Mutating a minibinder against a bacterial DJ-1 family protein

A cysteine, the hallmark of the DJ-1 family, lay among glycine-rich loops and short helices at the binding site on this bacterial protein. The binder was a helical, 68-residue miniprotein.

Target sequence: MAKVYVFLADGFEEIEALTVVDLLRRAGVDVTTVSITENNLVHGAHGIDVMADILFKDDLSEADMLVLPGGGLGTRNLLDHEGLKDLLIDYEKKGRYLAAICAAPSILGTHGLLKGKRAICYPGFEDKLTGAVVTNDKVVVDGKIITSKGAGTSIEFSLELIKILCGEEASNQILNGIQYQ

Starting binder: VRDPFEVTDADVEAATDALADPFRGPEENERLARGPGRGRYRPFLDFLRDDLRTTMTHAARRARRAAQ

Co-folded model of the target and the binder:
Amino acid sequence: MAKVYVFLADGFEEIEALTVVDLLRRAGVDVTTVSITENNLVHGAHGIDVMADILFKDDLSEADMLVLPGGGLGTRNLLDHEGLKDLLIDYEKKGRYLAAICAAPSILGTHGLLKGKRAICYPGFEDKLTGAVVTNDKVVVDGKIITSKGAGTSIEFSLELIKILCGEEASNQILNGIQYQ
Amino acid sequence: VRDPFEVTDADVEAATDALADPFRGPEENERLARGPGRGRYRPFLDFLRDDLRTTMTHAARRARRAAQ
Repeated sequence: MAKVYVFLADGFEEIEALTVVDLLRRAGVDVTTVSITENNLVHGAHGIDVMADILFKDDLSEADMLVLPGGGLGTRNLLDHEGLKDLLIDYEKKGRYLAAICAAPSILGTHGLLKGKRAICYPGFEDKLTGAVVTNDKVVVDGKIITSKGAGTSIEFSLELIKILCGEEASNQILNGIQYQ
Repeated sequence: VRDPFEVTDADVEAATDALADPFRGPEENERLARGPGRGRYRPFLDFLRDDLRTTMTHAARRARRAAQ
């Protein structure tokens, strides 16, 4: 069973975070939401509050993938969290998956994790993707790095994560089950 | 006396400038939004402003309810 952490900060983008959680759980992925605040109750960018499953802790090294949702304030709060920075660098060193959407790919870029990688982000954030080759696709996969544009590409982003973790057949089953086509 | 739960345009602009770059002020942000590279910098600022207005509005509503 694949294991994924989705990180929530105050100001997180609700569509991006919850679509990943919902679709990956439908696929049988063990998705745990992690609050980087002192509270399990996390305030979304657009006024939807979510109870995270756990608080950030030192022992989060067991997952296959880390996922960073966007949001203006949410991205900044994730970027400023030193524990999360150390975790992202550790996962890259271990060859594990790092996924980010909307403004959140800028977190990976700022921490030096996109050097030489193809990536995408929300329009206007490209200069924060330090060292990346910015492309124009809804979802970009380059090795262990997965990036996407924003709330409007959240389903495609999630389906690609399911394909990586569970295979193409599993991803197609979720696509059909949510009536995407 | 200012309503502590009101989100003004000035509050949103100050938060936008601080979030865009903590070492820049509003004049430099506007210079970049009008100068070379403006095709990406103006949309970047506009995204932050629009997102923060909504975020700050809902935070203020939450704080008002908690104070009642």

All structures were computed, and each effect on binding was judged from a predicted interface, never measured.

Initially, the binder's first helix met the target's Arg76, while its third ran past the target's Phe125, Cys102 and His46. Each round mutated the best binder so far, the current lead.

Round 1. With p.Phe44Leu, p.Leu48Ala and p.Asp51Glu in the third helix, the modelled interface deteriorated. No reliable pose emerged. Previously, Phe44 had covered the target's Gly124, Phe125 and Lys128, Leu48 had grazed its Gly72 and Phe125, and Asp51 had hydrogen-bonded to its His46 and Gly72. Lost hydrophobic bulk may have mattered, but no single mutation could be blamed.

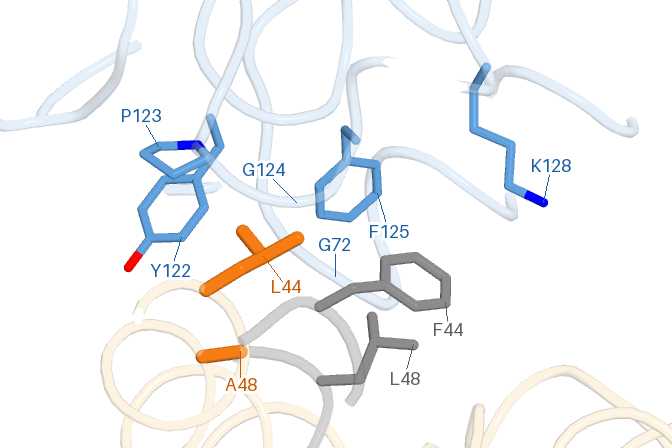
Mutations p.Phe44Leu and p.Leu48Ala, overlaid on the earlier pose near the target's Gly72 and Phe125, with old side chains gray, new ones orange and target residues blue. Each close-up shows one of several predicted models, with close polar atoms joined by dashes; the text counts only contacts that most of the models share.

Round 2. The third-helix mutation p.Thr54Ser raised predicted affinity. Like threonine, serine touched the target's His46, but it added a hydrogen bond to the target's Ala45 backbone. Shedding a methyl group probably let the hydroxyl approach this loop. Ser54 was carried forward.

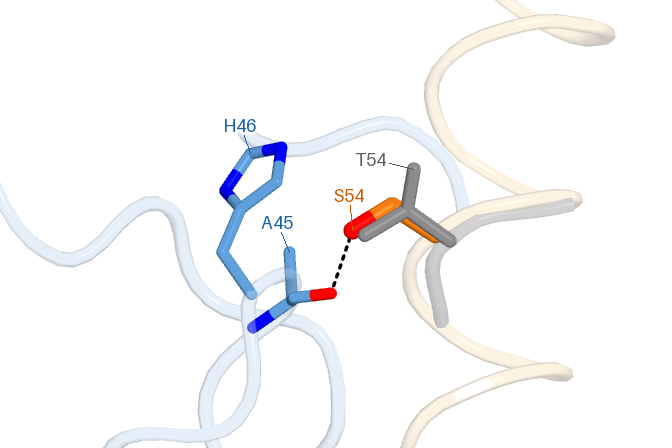
Mutation p.Thr54Ser beside the target's Ala45 and His46.

Round 3. The predicted effect of p.Ser54Tyr was negative. The variant could not be placed reliably on the target, perhaps because a large ring did not suit serine's close approach to the loop.

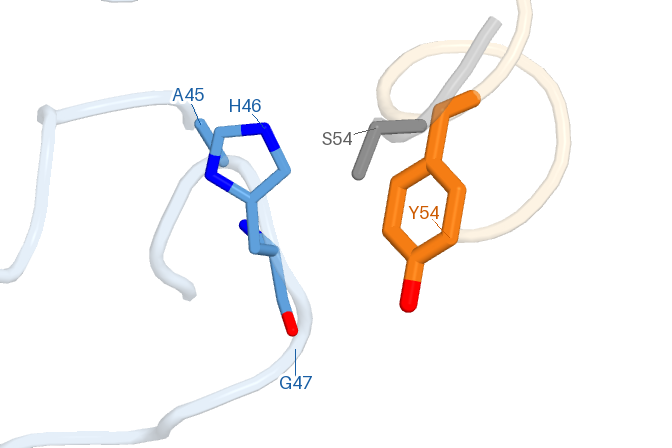
Mutation p.Ser54Tyr near the target's Ala45, His46 and Gly47.

Round 4. In the first helix, p.Phe23Trp outperformed the current lead in silico. Phenylalanine had made no consistent contact, whereas tryptophan reached the target's Thr75, Arg76, Phe125 and Lys128. Its broader ring plausibly suited an aromatic neighbour and the long hydrocarbon stems of arginine and lysine. Trp23 was kept.

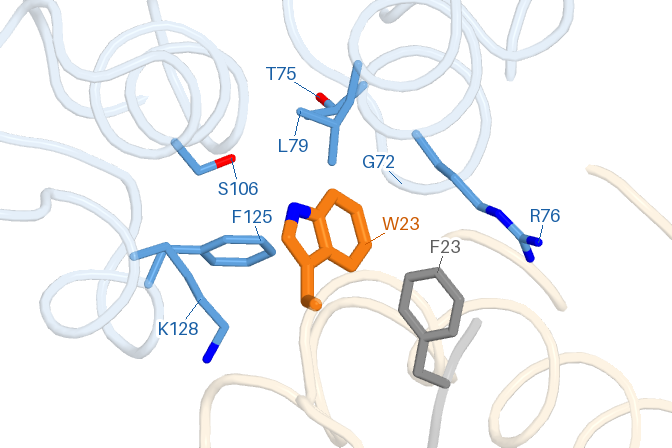
Mutation p.Phe23Trp among the target's Thr75, Arg76, Phe125 and Lys128, with the old binder overlaid on the new pose.

Round 5. Predicted affinity was lower with p.Thr55Glu, in the third helix. Glutamate preserved the main-chain hydrogen bond to the target's Ala45 and touched its Leu73, but lost threonine's second bond and packing with Ala45. The binder's Ser54 also lost a bond to the target's His46. A charge may have been unwelcome beside these nonpolar residues.

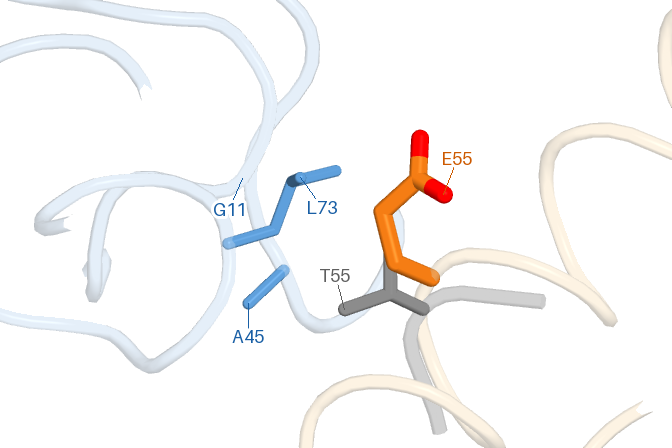
Mutation p.Thr55Glu near the target's Gly11, Ala45 and Leu73.

Round 6. Together, p.Leu19Asn, p.Phe44Ile and p.Thr55Met underperformed in silico. In the first helix, Asn19 traded packing against the target's Arg76 for a backbone hydrogen bond, while Ile44 retained phenylalanine's partners. Met55 gave up one bond to the target's Ala45 but spread to its Asp10, Gly11, His43 and Leu73. Wider contact was not enough, and the cause remained unresolved.

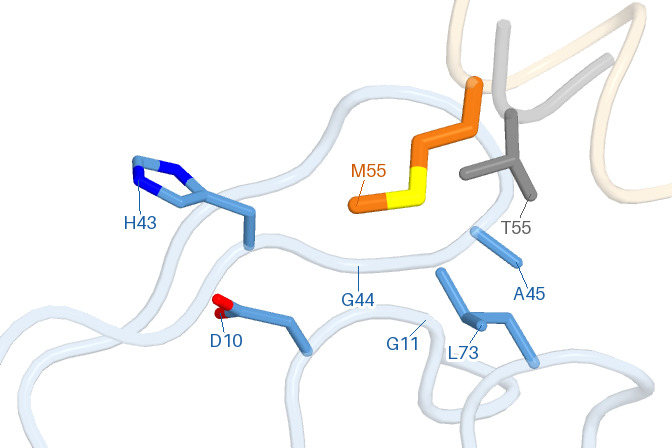
Mutation p.Thr55Met amid the target's Asp10, Gly11, His43, Ala45 and Leu73.

Round 7. The modelled interface deteriorated with p.Ser54Ile. Isoleucine still touched the target's His46 but could not hydrogen-bond to it, and the binder's Phe47 lost contact with the target's Gly71 and Gly72. The branched side chain may have nudged the helix away.

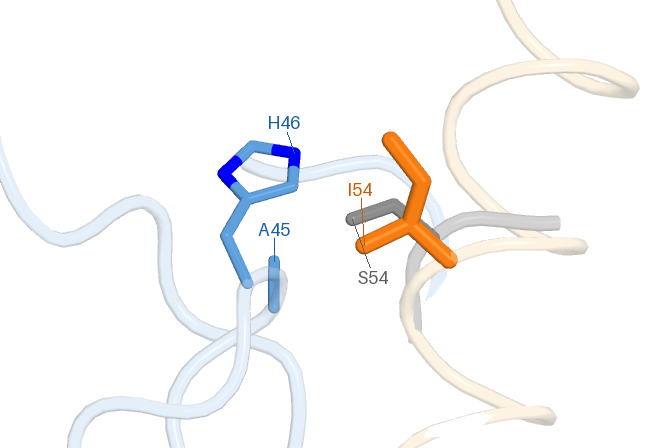
Mutation p.Ser54Ile beside the target's Ala45 and His46.

Round 8. Further along the third helix, p.His58Ile had a negative predicted effect. Isoleucine stayed against the target's His46 and Gly47 but lacked histidine's hydrogen bond to the His46 backbone. The binder's Ser54 and Thr55 also lost bonds to that loop, suggesting that a flat, polar ring fitted better.

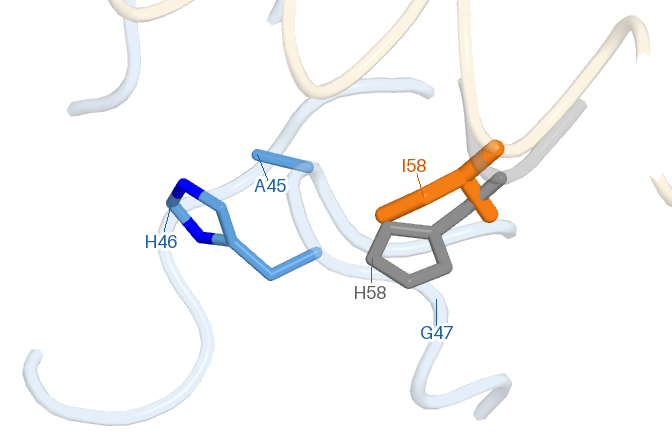
Mutation p.His58Ile by the target's His46 and Gly47.

Round 9. Mutation p.Trp23Ile lowered predicted affinity. Tryptophan's contacts with the target's Thr75, Arg76, Phe125 and Lys128 disappeared, and isoleucine found no stable replacement. It was probably too short to bridge the gap.

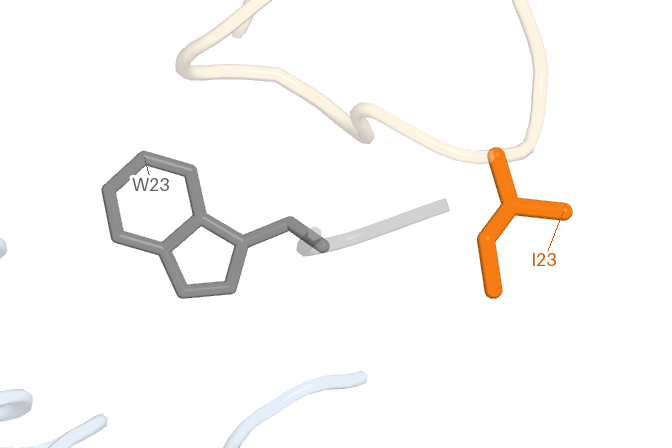
Mutation p.Trp23Ile, with the old binder overlaid on the new pose and no target residue near enough to draw.

Round 10. With p.Pro22Gln in the first helix, the modelled interface improved greatly. Proline had only brushed the target's Arg76, whereas Gln22 rested against it and formed a backbone hydrogen bond. The binder's Trp23 and Arg24 gained backbone-mediated bonds to the target's Lys128 and Gly124, respectively. Removing proline's rigid ring may have let the whole segment settle. This variant became the current lead.

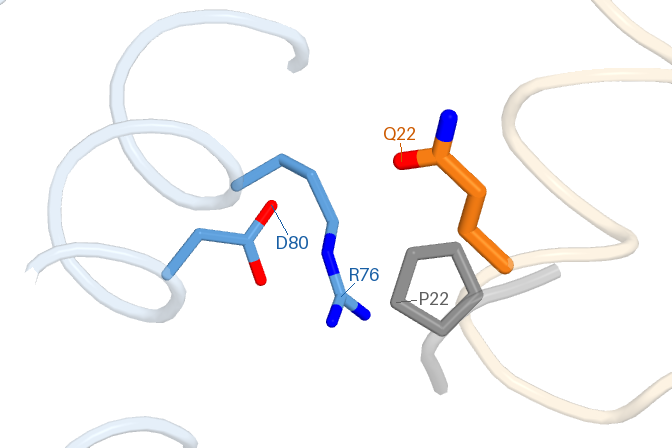
Mutation p.Pro22Gln near the target's Arg76 and Asp80.

Round 11. Tried alone, p.Asp51Glu left predicted affinity about the same. Glutamate kept the hydrogen bond to the target's Gly72 backbone and added one to its His46, but approached its negatively charged Glu13. Repulsion may have offset the new bond, and Asp51 stayed.

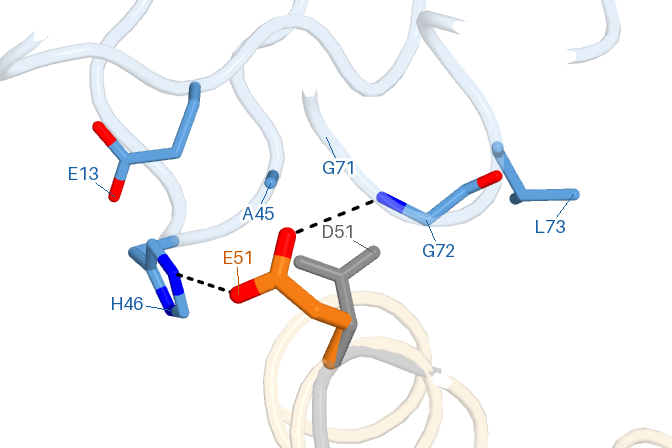
Mutation p.Asp51Glu near the target's Glu13, His46 and Gly72.

Round 12. Repeated on the current lead, p.Ser54Tyr underperformed in silico. This time a pose emerged, with tyrosine against the target's His46 but without serine's bonds to that residue and Ala45. Its hydroxyl presumably sat too far out to replace them.

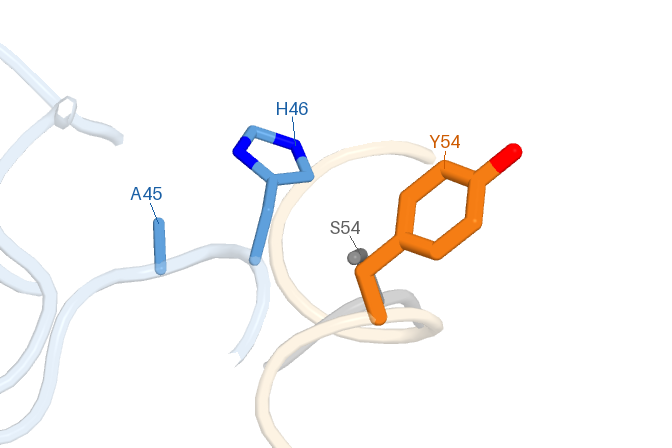
Mutation p.Ser54Tyr beside the target's Ala45 and His46.

Round 13. The first-helix combination p.Ala18Glu, p.Gln22Ala and p.Trp23Phe had a neutral predicted effect and was not adopted. Position 18 made no lasting contact either way. Ala22 preserved glutamine's interactions with the target's Arg76, suggesting that proline's removal had mattered more than its replacement. Phe23 now reached the target's Thr75, Arg76 and Phe125, though it lacked tryptophan's packing with Leu79, Ser106 and Lys128. Tryptophan thus seemed dispensable in this setting.

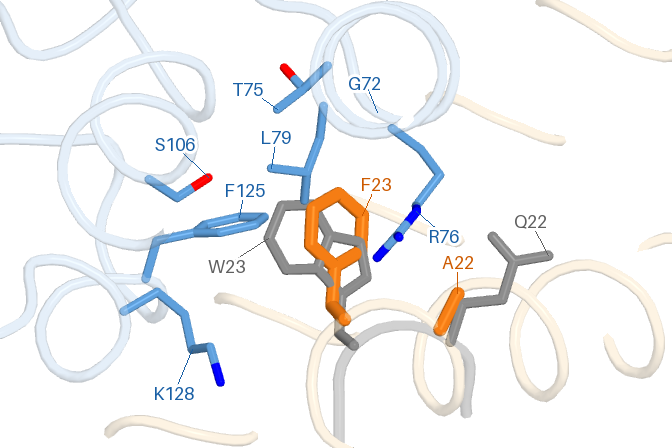
Mutations p.Trp23Phe and p.Gln22Ala near the target's Thr75, Arg76, Phe125 and Lys128.

Round 14. The modelled interface was essentially unchanged by p.His58Trp. Both rings lay against the target's His46 and Gly47, so the extra bulk apparently added little. His58 remained.

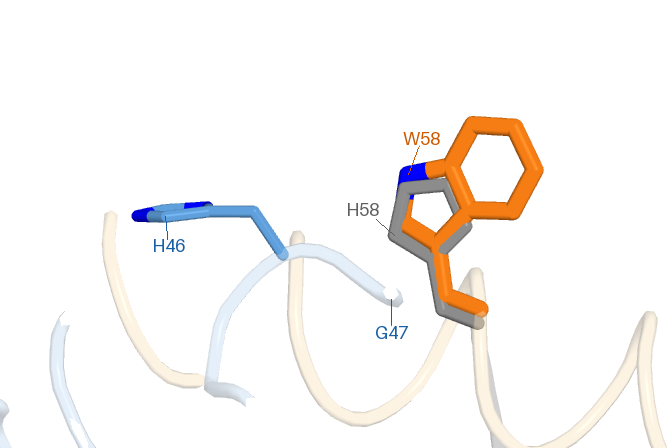
Mutation p.His58Trp against the target's His46 and Gly47.

Round 15. Combining p.Pro43Leu, p.Thr55Asn and p.His58Trp in the third helix gave higher predicted affinity. Leu43 kept proline's contact with the target's Pro123 and may have steadied the helix. Asn55 retained only the main-chain bond to the target's Ala45 but also reached its Leu73. Trp58 hydrogen-bonded to the target's His46 backbone, and the binder's Asp51 to that of Leu73, although Ser54 lost touch with the target's His46. Since Trp58 alone had been neutral, the gain probably involved the other mutations or their combination. All three were kept.

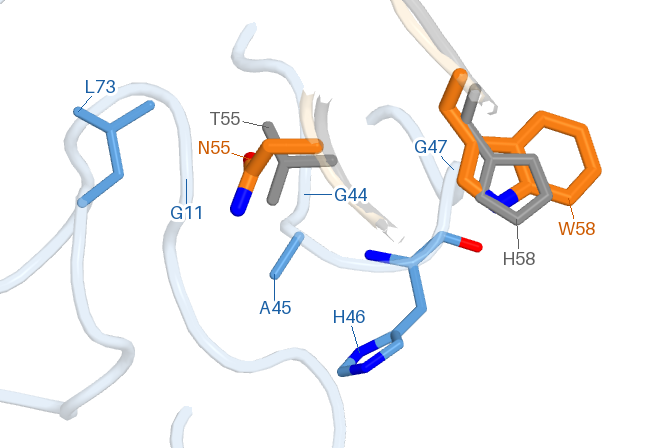
Mutations p.Thr55Asn and p.His58Trp near the target's Ala45, His46, Gly47 and Leu73.

Round 16. For p.Arg40Trp, p.Ser54Thr and p.Trp58Tyr, all in the third helix, the predicted effect was negative. Trp40 touched the target's Gly124 and Asp127 but reduced arginine's salt bridge with its Glu126 to a hydrogen bond. Thr54 lost the bond to the target's Ala45, and Tyr58 lost contact with its His46. Any of these could have contributed.

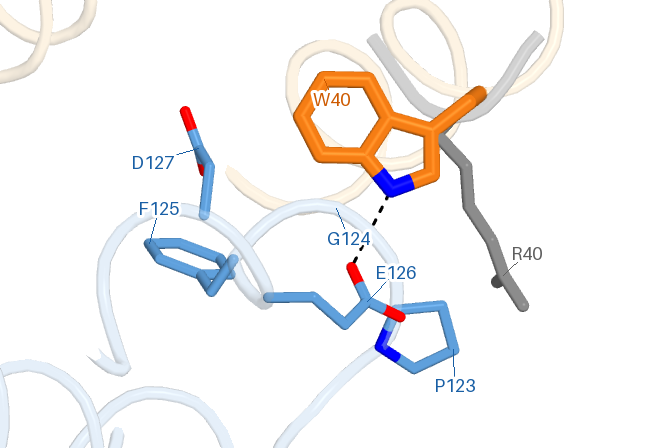
Mutation p.Arg40Trp near the target's Gly124, Glu126 and Asp127.

Round 17. Predicted affinity fell with p.Leu48Trp. Leucine had only skimmed the target's Gly72 and Phe125, while tryptophan pressed against both and Leu73. However, the binder's Leu19 and Gln22 lost the target's Arg76, as though the large ring had displaced the first helix.

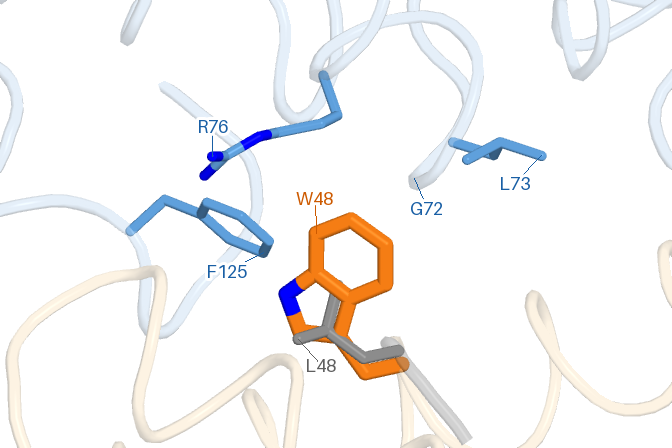
Mutation p.Leu48Trp among the target's Gly72, Leu73, Arg76 and Phe125.

Round 18. Mutation p.Ser54Val underperformed in silico. Valine touched the target's His46 but lacked serine's bond to its Ala45 backbone. The binder's Asp51 and Asn55 shifted from the target's Leu73 toward the His46 loop, again suggesting that a branched residue disturbed the fit.

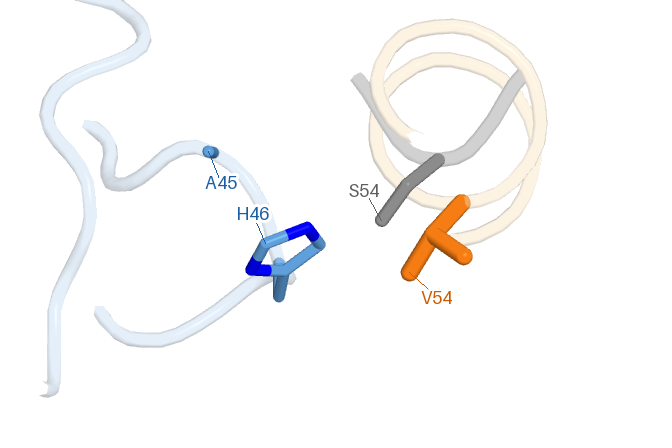
Mutation p.Ser54Val beside the target's Ala45 and His46.

The best design overall came from round 15 and carried p.Pro22Gln, p.Phe23Trp, p.Pro43Leu, p.Thr54Ser, p.Thr55Asn and p.His58Trp. Its interface was confidently modelled, and its predicted affinity was far higher than at the start.

Final binder: VRDPFEVTDADVEAATDALADQWRGPEENERLARGPGRGRYRLFLDFLRDDLRSNMTWAARRARRAAQ

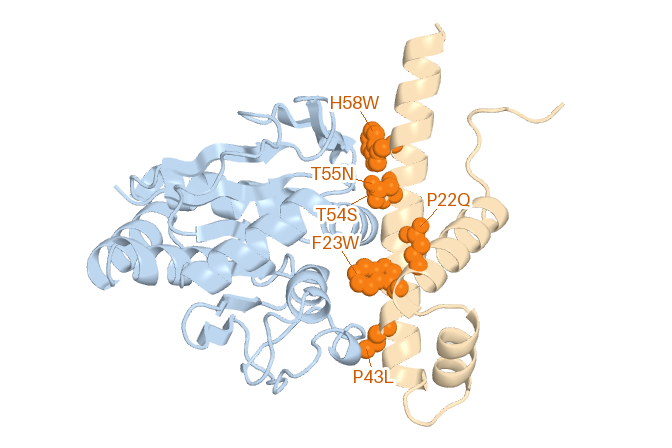
The final complex, with the target pale blue, the binder pale orange and side chains that differ from the start as orange spheres.

On the binder's first helix, the predictions favored glutamine, or apparently alanine, at 22 beside the target's Arg76, and an aromatic ring at 23 toward its Phe125. On the third, they favored small, unbranched serine at 54 and histidine or tryptophan at 58 along the target's Ala45–Gly47 loop, with Leu43 and Asn55 supported only in combination. Position 51 accepted either acidic residue against the target's Gly72 backbone. The binder's Arg40 paired with the target's Glu126, its Phe44 covered Gly124 and Phe125, and its Phe47 lay over Cys102 and Tyr122, though none was tested alone. The predictions argued against proline at 22, isoleucine at 23 or 58, tryptophan at 48, branched or bulky residues at 54, and glutamate at 55.